# Substitutions in a nanobody modelled against a putative lipoprotein

The target is a putative lipoprotein from Pseudomonadota.

Target sequence: MRFTSIVAVCTSLILSGCGAWQAVSDTTVNATKAVFYKQVKVLNVDFKARDSLNPDEKQKPLSVVVRVYQLKDRKAFDTATYNDLLKNDKTVLAQDLLDSHGLVLNPGGAASLSQSMQADTQYVAVAVFFRDATIDANWRRVVAKKSLSADDPLKFELFDNELIAATDVPQERPNK

Starting nanobody, numbered sequentially along the chain: EVQLVESGGGLVQAGGSLRLSCVASGIDSDFYYAAWYRQPPGNERDWVATIFGDETFYADSVKGRFTVSRDNAKNTLYLQMNSLEPEDTATYYCWDFLLKIWGQGTLVTVSS

This is the structural model for those sequences.
Amino acid sequence: MRFTSIVAVCTSLILSGCGAWQAVSDTTVNATKAVFYKQVKVLNVDFKARDSLNPDEKQKPLSVVVRVYQLKDRKAFDTATYNDLLKNDKTVLAQDLLDSHGLVLNPGGAASLSQSMQADTQYVAVAVFFRDATIDANWRRVVAKKSLSADDPLKFELFDNELIAATDVPQERPNK
Amino acid sequence: EVQLVESGGGLVQAGGSLRLSCVASGIDSDFYYAAWYRQPPGNERDWVATIFGDETFYADSVKGRFTVSRDNAKNTLYLQMNSLEPEDTATYYCWDFLLKIWGQGTLVTVSS
Repeated sequence: MRFTSIVAVCTSLILSGCGAWQAVSDTTVNATKAVFYKQVKVLNVDFKARDSLNPDEKQKPLSVVVRVYQLKDRKAFDTATYNDLLKNDKTVLAQDLLDSHGLVLNPGGAASLSQSMQADTQYVAVAVFFRDATIDANWRRVVAKKSLSADDPLKFELFDNELIAATDVPQERPNK
Repeated sequence: EVQLVESGGGLVQAGGSLRLSCVASGIDSDFYYAAWYRQPPGNERDWVATIFGDETFYADSVKGRFTVSRDNAKNTLYLQMNSLEPEDTATYYCWDFLLKIWGQGTLVTVSS
């Protein structure tokens, strides 16, 4: 009967079974990865300015306009010039632009943004329209949505003509 | 020579209105990115209002009373000031962020 044929069939099934277990393992791995992600449904961004903000030629601090963008892709934002974003951001960002909000930040002040996260957002981009924007990395930042915390706001500090992520700022506390 | 010139200041009773103007001379300015500041007597300059493209922003102390605007045909920046209070007494300056220049100032005095 049957024992020799069963053994040959069982050996073939054992080798084929490795493929079936890999398919089950792939499904299990994907489900495990999904459990670890917290969804960010609200974009919260906090800005804090030092007293020396956006100074004029006599070192008098000035207010500054900040724009926060939600983007599908960062490439158009990264390649845009300062003037492109200043005067033509909607056209330049085009299909990448999902949402845009502006605010004014005063020397020594603070401001916060709380907006619904757009479904297709992949990046949050910040542009600060300093009067001196000669250093590209000083007036803009892009943060991937996947790196955002559902529990903590995205935080920036501004001083002089620099936009800095709060995690990169040395702990310098002004004495009140 | 390039300069900004403010006008429209003066003496007004509390509750009154004034309209300030700022004109660029020596160059065309569309006032795309510009602000009004004020300096109360004996104090530092304080931010009042900013215009940035189609957006306007106001200090909390003037929201609902002041309106910043521009007239592109006249290359003029305006500050409409309504419901004036004695605390609004100051020299008012315009600032153009793109030209990076201040105006000379116009005095507003609000009497009780």

Binding was never measured; all structures and outcomes here are computed predictions.

## CDR1 and neighbouring loops

The first mutant is Tyr33→Glu/Phe57→Tyr, for which predicted binding worsens sharply. In CDR1, Tyr33 rests against target Val65 and Phe129 and hydrogen-bonds to both backbones; glutamate gives this up and touches only target Leu86. In CDR2, Tyr57 keeps the old packing on target Gly102, Leu103 and Val104 and adds a hydrogen bond to target Arg67. A carboxylate among nonpolar side chains is the likelier problem, although the substitutions are not separated.

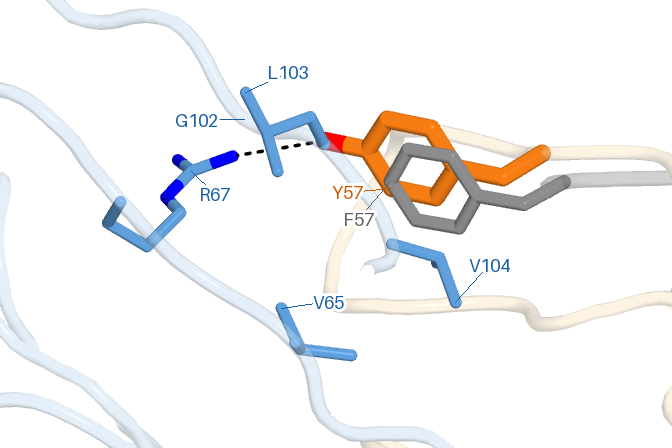
Phe57→Tyr beside target Arg67, Gly102, Leu103 and Val104, with the old side chain gray, the new one orange and target residues blue. Throughout, dashed lines are the polar contacts of just the one model drawn; some don't hold up in repeat predictions, and the text doesn't count them.

The main point about Phe97→Lys is that it greatly weakens the modelled interaction. This CDR3 phenylalanine only grazes target Asn54, Leu62 and Ser63, yet the mutant cannot be placed reliably on the target. Repulsion from nearby target Arg131 is possible, but no contacts are available to confirm it.

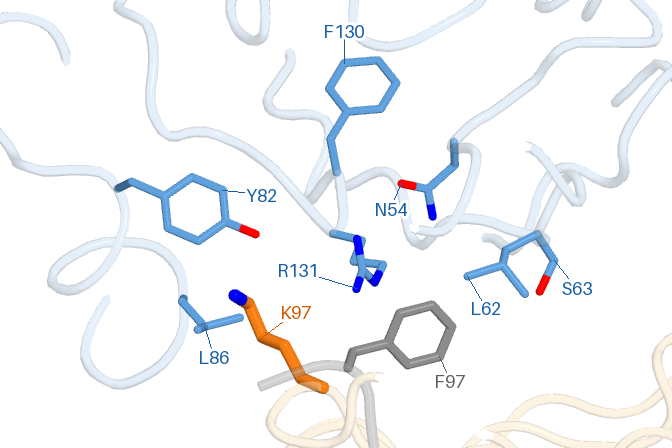
Phe97→Lys with target Asn54, Leu62, Ser63 and Arg131.

With Asp30→Glu/Tyr33→Thr, the predicted interaction is severely undermined. The CDR1 salt bridge from Asp30 to target Lys87 disappears, and glutamate finds no stable partner. Thr33 leaves target Val65 and Phe129 to pack against target Leu86 and bond to its backbone. Binder Tyr32 loses its own bond to that backbone and gains contacts with target Asn88 and Asp89, suggesting that the loop has shifted.

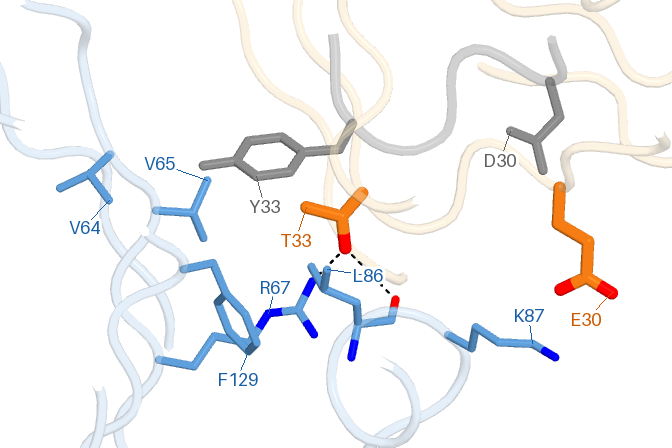
Asp30→Glu/Tyr33→Thr with target Val65, Leu86, Lys87 and Phe129.

For Thr50→Gly/Lys100→Tyr, computed binding is much worse. Glycine removes the CDR2 contact between Thr50 and target Val104. In CDR3, Tyr100 lies against target Arg131 and bonds to its backbone, as lysine does, but without the like charge. Relieving that repulsion should help, so the cost may come from the lost threonine or the bulky new ring; this pair cannot distinguish them.

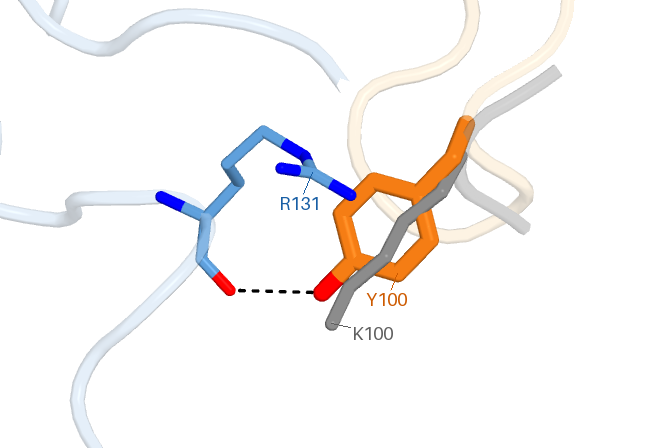
Lys100→Tyr beside target Arg131.

Tyr33→Phe greatly weakens the predicted interaction. The ring still packs on target Val65 and Phe129 and also reaches target Leu86, but both backbone hydrogen bonds are gone. Binder Tyr32 and framework Tyr37 also lose bonds, to target Leu86 and Ser63 respectively. Since only a hydroxyl is removed, that group appears to anchor the ring and help hold its neighbours in register.

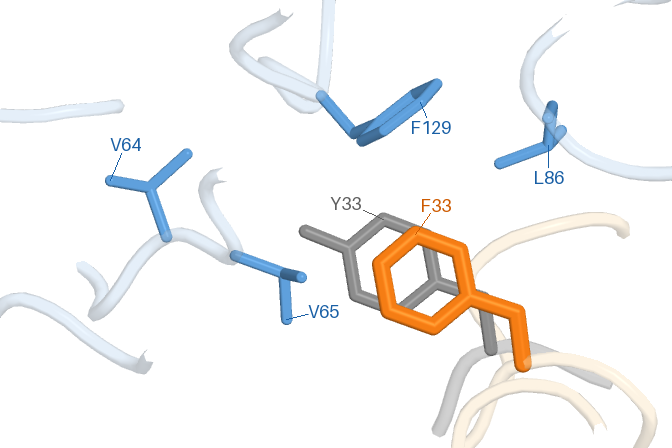
Tyr33→Phe with target Val64, Val65, Leu86 and Phe129.

Owing to Asp30→Asn/Tyr33→Lys, the modelled interaction is badly undermined. No dependable binding arrangement emerges, so the new contacts are unknown. Chemically, asparagine lacks the charge that pairs with target Lys87, while lysine brings a flexible, charged chain to the site between target Val65 and Phe129.

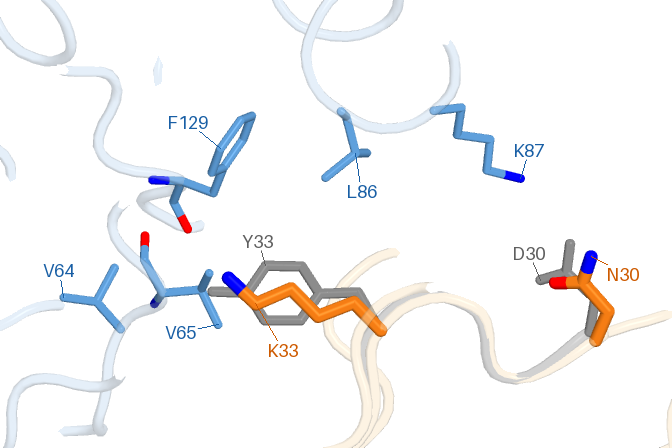
Asp30→Asn/Tyr33→Lys, overlaid on the earlier design's pose, with target Val65, Leu86, Lys87 and Phe129.

In the case of Tyr32→Trp/Phe97→Asn, predicted binding improves. Trp32 preserves the CDR1 packing on target Leu86 and Lys87 and the bond to the Leu86 backbone. Asn97 lightly brushes target Asn54, Phe129 and Arg131. The larger indole may cover the target helix better, and a small amide may suit the partly polar surroundings of position 97, but the contacts change little and neither substitution can be credited alone. Both enter the running best.

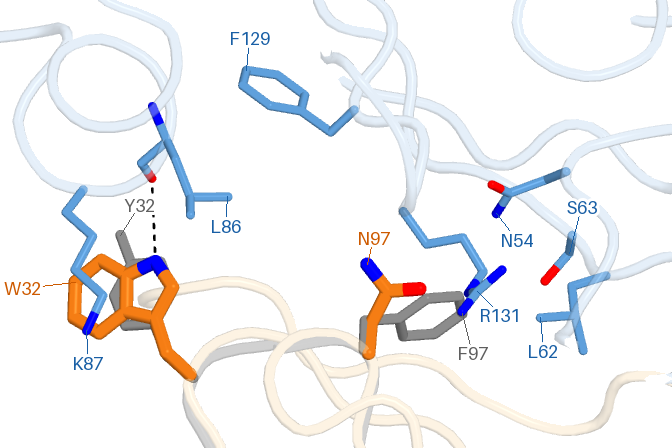
Tyr32→Trp/Phe97→Asn with target Asn54, Leu86, Lys87, Phe129 and Arg131.

The key result for Tyr33→Ser is a much weaker predicted interaction. The model finds no convincing placement for the mutant. Serine has a hydroxyl, but is presumably too short to deliver it to the backbones of target Val65 and Phe129, and it has no ring to pack against them.

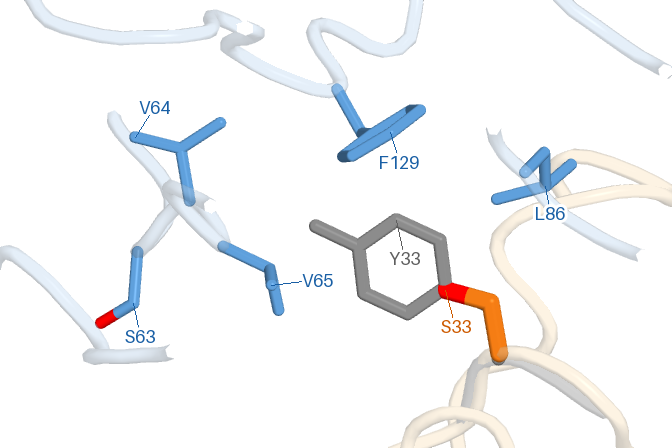
Tyr33→Ser with target Val64, Val65, Leu86 and Phe129.

## CDR2 and the surface around target Val65

As a result of Phe52→Tyr, the computed interaction is undermined. The CDR2 ring stays against target Val65, Arg67, Leu86 and Phe129, and gains a hydrogen bond to the Leu86 backbone. However, binder Trp32 stops packing on Leu86, and binder Tyr33 loses its bond to Phe129. The added hydroxyl may crowd a site shared with CDR1, costing more than its new bond returns.

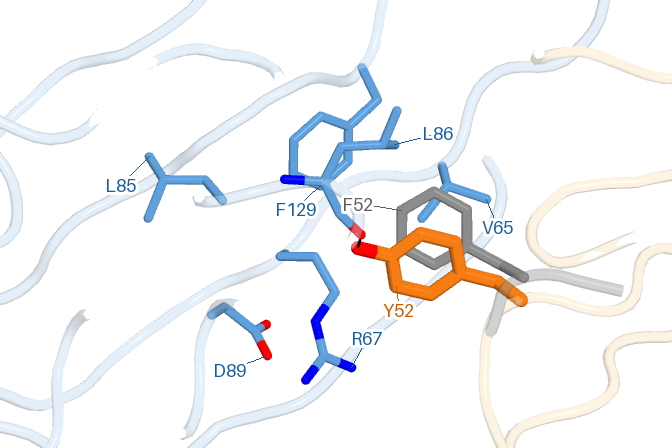
Phe52→Tyr with target Val65, Arg67, Leu86 and Phe129.

For Thr50→Tyr, predicted binding worsens. Tyrosine retains the contact with target Val104 and adds a bond to the backbone of target Ser63, while framework Trp47 gains one to target Asn106. These gains do not explain the decline, although fitting so large a side chain could introduce strain.

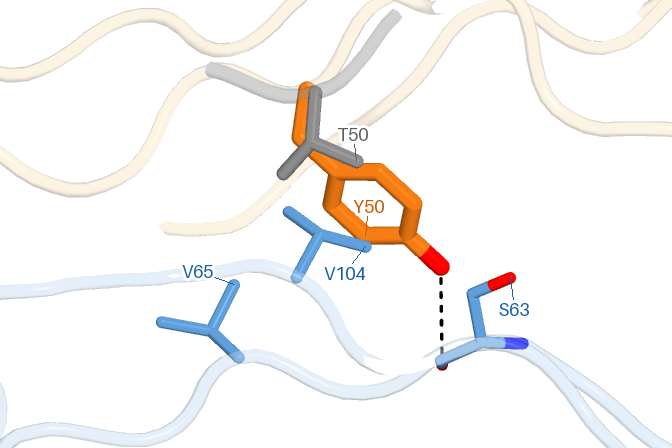
Thr50→Tyr with target Ser63, Val65 and Val104.

Phe52→Val leaves the modelled strength of the interaction about the same, and is not carried forward. Valine keeps the contact with target Val65 but no longer reaches target Arg67, Leu86 or Phe129. Binder Tyr33 now touches Leu86, and framework Glu44 pairs with target Lys60, while the salt bridge from binder Asp30 to target Lys87 is lost. Neighbours may compensate for a smaller nonpolar residue here more easily than they accommodate an extra hydroxyl.

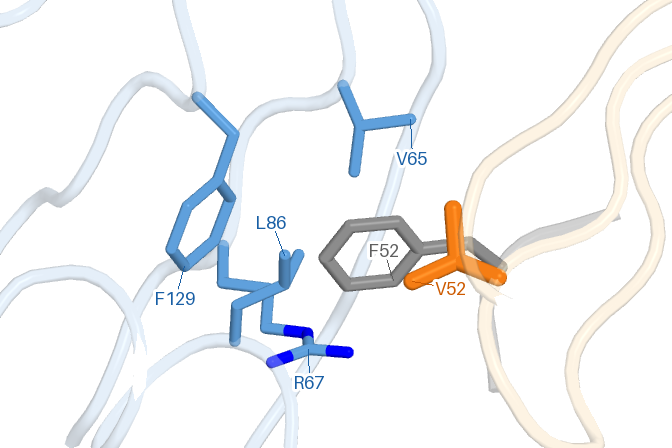
Phe52→Val with target Val65, Arg67, Leu86 and Phe129.

With Tyr33→Trp, the predicted interaction is heavily undermined. The indole packs on target Val65, Leu86 and Phe129 but makes neither of tyrosine's backbone bonds. Binder Trp32 loses its bond to Leu86, and framework Tyr37 and Trp47 lose packing on target Leu62 and Ser63 respectively. As with phenylalanine, aromatic surface seems unable to replace a well-placed hydroxyl.

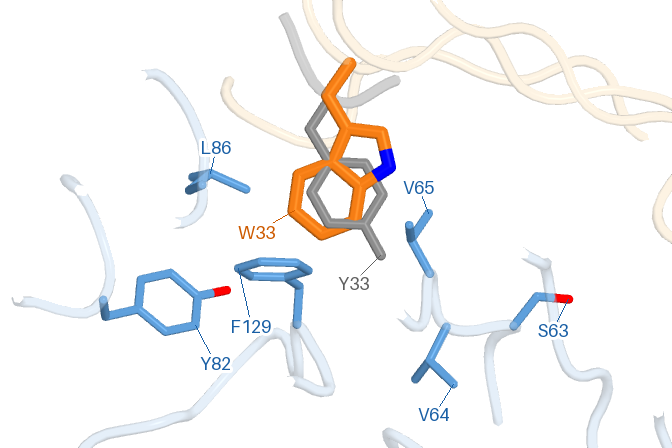
Tyr33→Trp with target Ser63, Val65, Leu86 and Phe129.

## CDR3 and its partner loops

For Lys100→Gly, predicted binding improves, and the substitution joins the running best. Lysine packs on target Arg131 and bonds to its backbone, but places two positive charges close together; glycine only skims that arginine. Binder Trp95 gains packing on target Asp56, and binder Asn97 bonds to target Asn54, although binder Tyr33 loses its bond to target Phe129. Removing both charge and bulk plausibly lets CDR3 settle against the target loops, whereas the earlier tyrosine, paired with Thr50→Gly, removes only the charge.

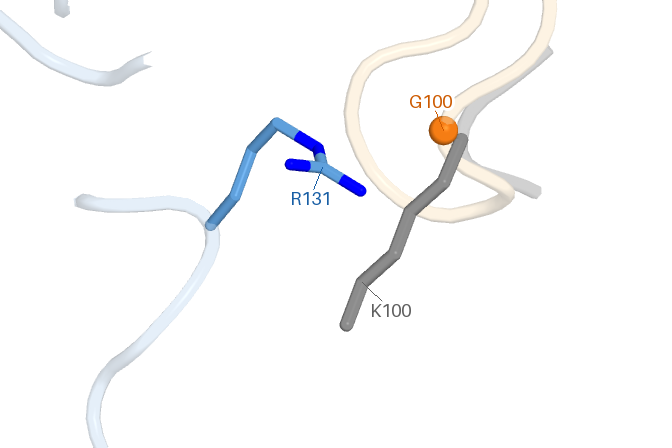
Lys100→Gly beside target Arg131.

The notable feature of Phe52→Tyr/Asn97→Arg is a far weaker modelled interaction. Tyr52 again bonds to the backbone of target Leu86, and binder Trp32 again loses its packing there. Arg97 trades the bond to target Asn54 for bonds to target Tyr82 and the backbones of target Phe130 and Arg131, while binder Trp95 leaves target Asp56. Phe52→Tyr is already unfavorable alone in the earlier design, and a positive charge beside target Arg131 may add to the cost.

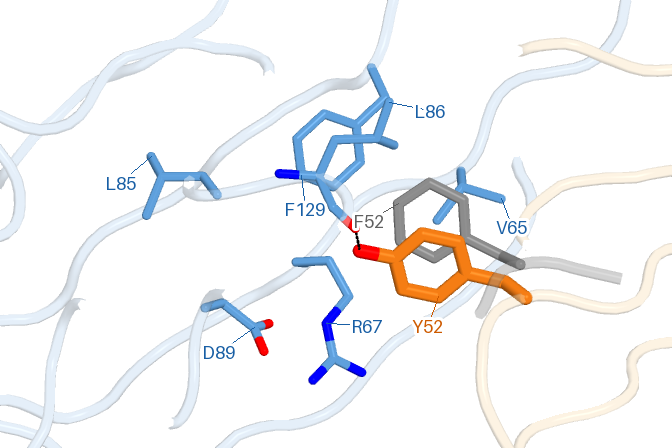
Phe52→Tyr with target Val65, Arg67, Leu86 and Phe129.

Under Glu55→Tyr/Asn97→Tyr, the predicted interaction is essentially undisturbed. In CDR2, Tyr55 replaces a salt bridge to target Arg67 with a hydrogen bond and packing on the same residue. Tyr97 gives up target Asn54, bonds to the side chain and backbone of target Ser63, and stays against target Arg131. The exchanges may each be neutral or may offset one another. The running best is unchanged.

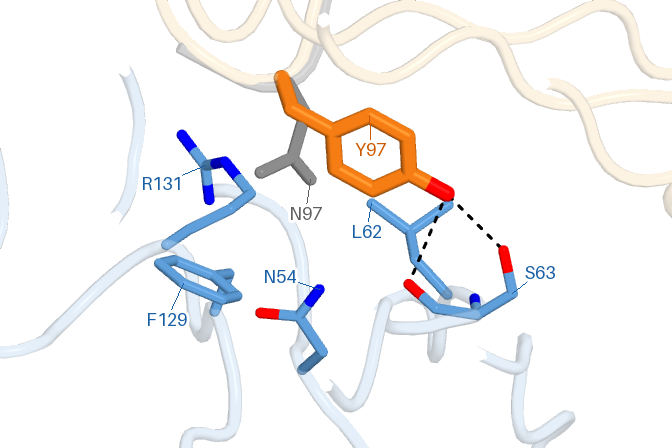
Asn97→Tyr with target Asn54, Ser63 and Arg131.

When Tyr33→Trp is made in the design carrying Gly100, computed binding worsens sharply. Tryptophan again packs on target Val65, Leu86 and Phe129, but lacks the bond that tyrosine still makes to the Val65 backbone. Binder Asp30 loses its salt bridge, Trp32 its bond to target Leu86, and Trp95 its packing on target Asp56. The repeated result suggests that the need for tyrosine persists after the change in CDR3.

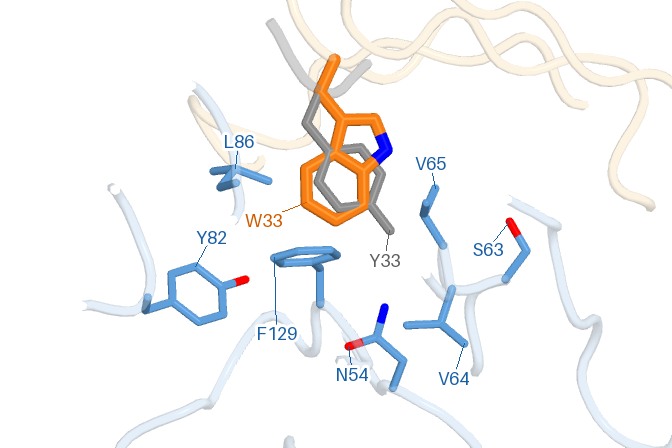
Tyr33→Trp with target Val64, Val65, Leu86 and Phe129.

## The resulting interface

The best design overall carries Tyr32→Trp/Phe97→Asn/Lys100→Gly. It is predicted to bind far better than the starting nanobody, and its interface is modelled with confidence.

Final sequence: EVQLVESGGGLVQAGGSLRLSCVASGIDSDFWYAAWYRQPPGNERDWVATIFGDETFYADSVKGRFTVSRDNAKNTLYLQMNSLEPEDTATYYCWDNLLGIWGQGTLVTVSS

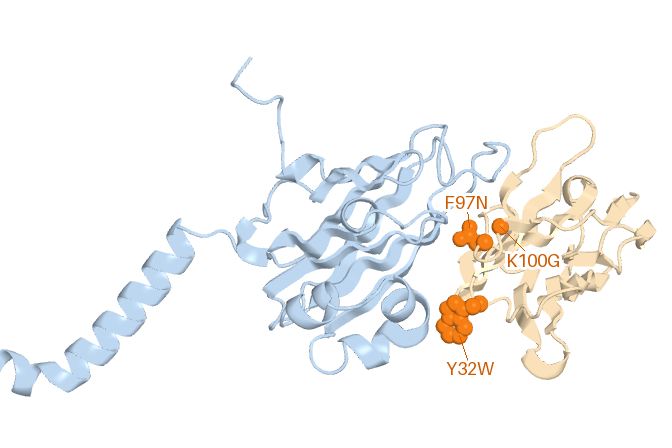
The whole final complex, with the target pale blue, the binder pale orange and side chains that differ from the start as orange spheres.

## What the target wants from a binder

Above all, the predictions favor tyrosine at binder position 33, packed on target Val65 and Phe129 and bonded to the Val65 backbone. Every mutant replacing it fares far worse, including the single substitutions to phenylalanine, serine and tryptophan. Beside it, an aromatic residue at 32 covers target Leu86 and Lys87; tryptophan is favored, though tested only together with Asn97. Asp30 pairs with target Lys87, but one mutant loses that bridge without a net cost.

In CDR2, the predictions favor a nonpolar phenylalanine or valine at 52, threonine over tyrosine at 50, and a partner for target Arg67 at 55. Phe57 covers target residues 102–104. Framework Tyr37, Trp47 and Trp102, with Trp95 of CDR3, contact target Asp56, Leu62, Ser63 and Val104, while binder Leu98 meets target Leu86. These five binder residues are never varied, so their importance is inferred from contacts alone.

Near target Arg131, the predictions favor glycine at binder position 100 and an uncharged hydrogen-bonding residue such as asparagine at 97. They argue against positive charge at either position, and against adding hydrogen bonds through larger side chains that may disturb the existing fit.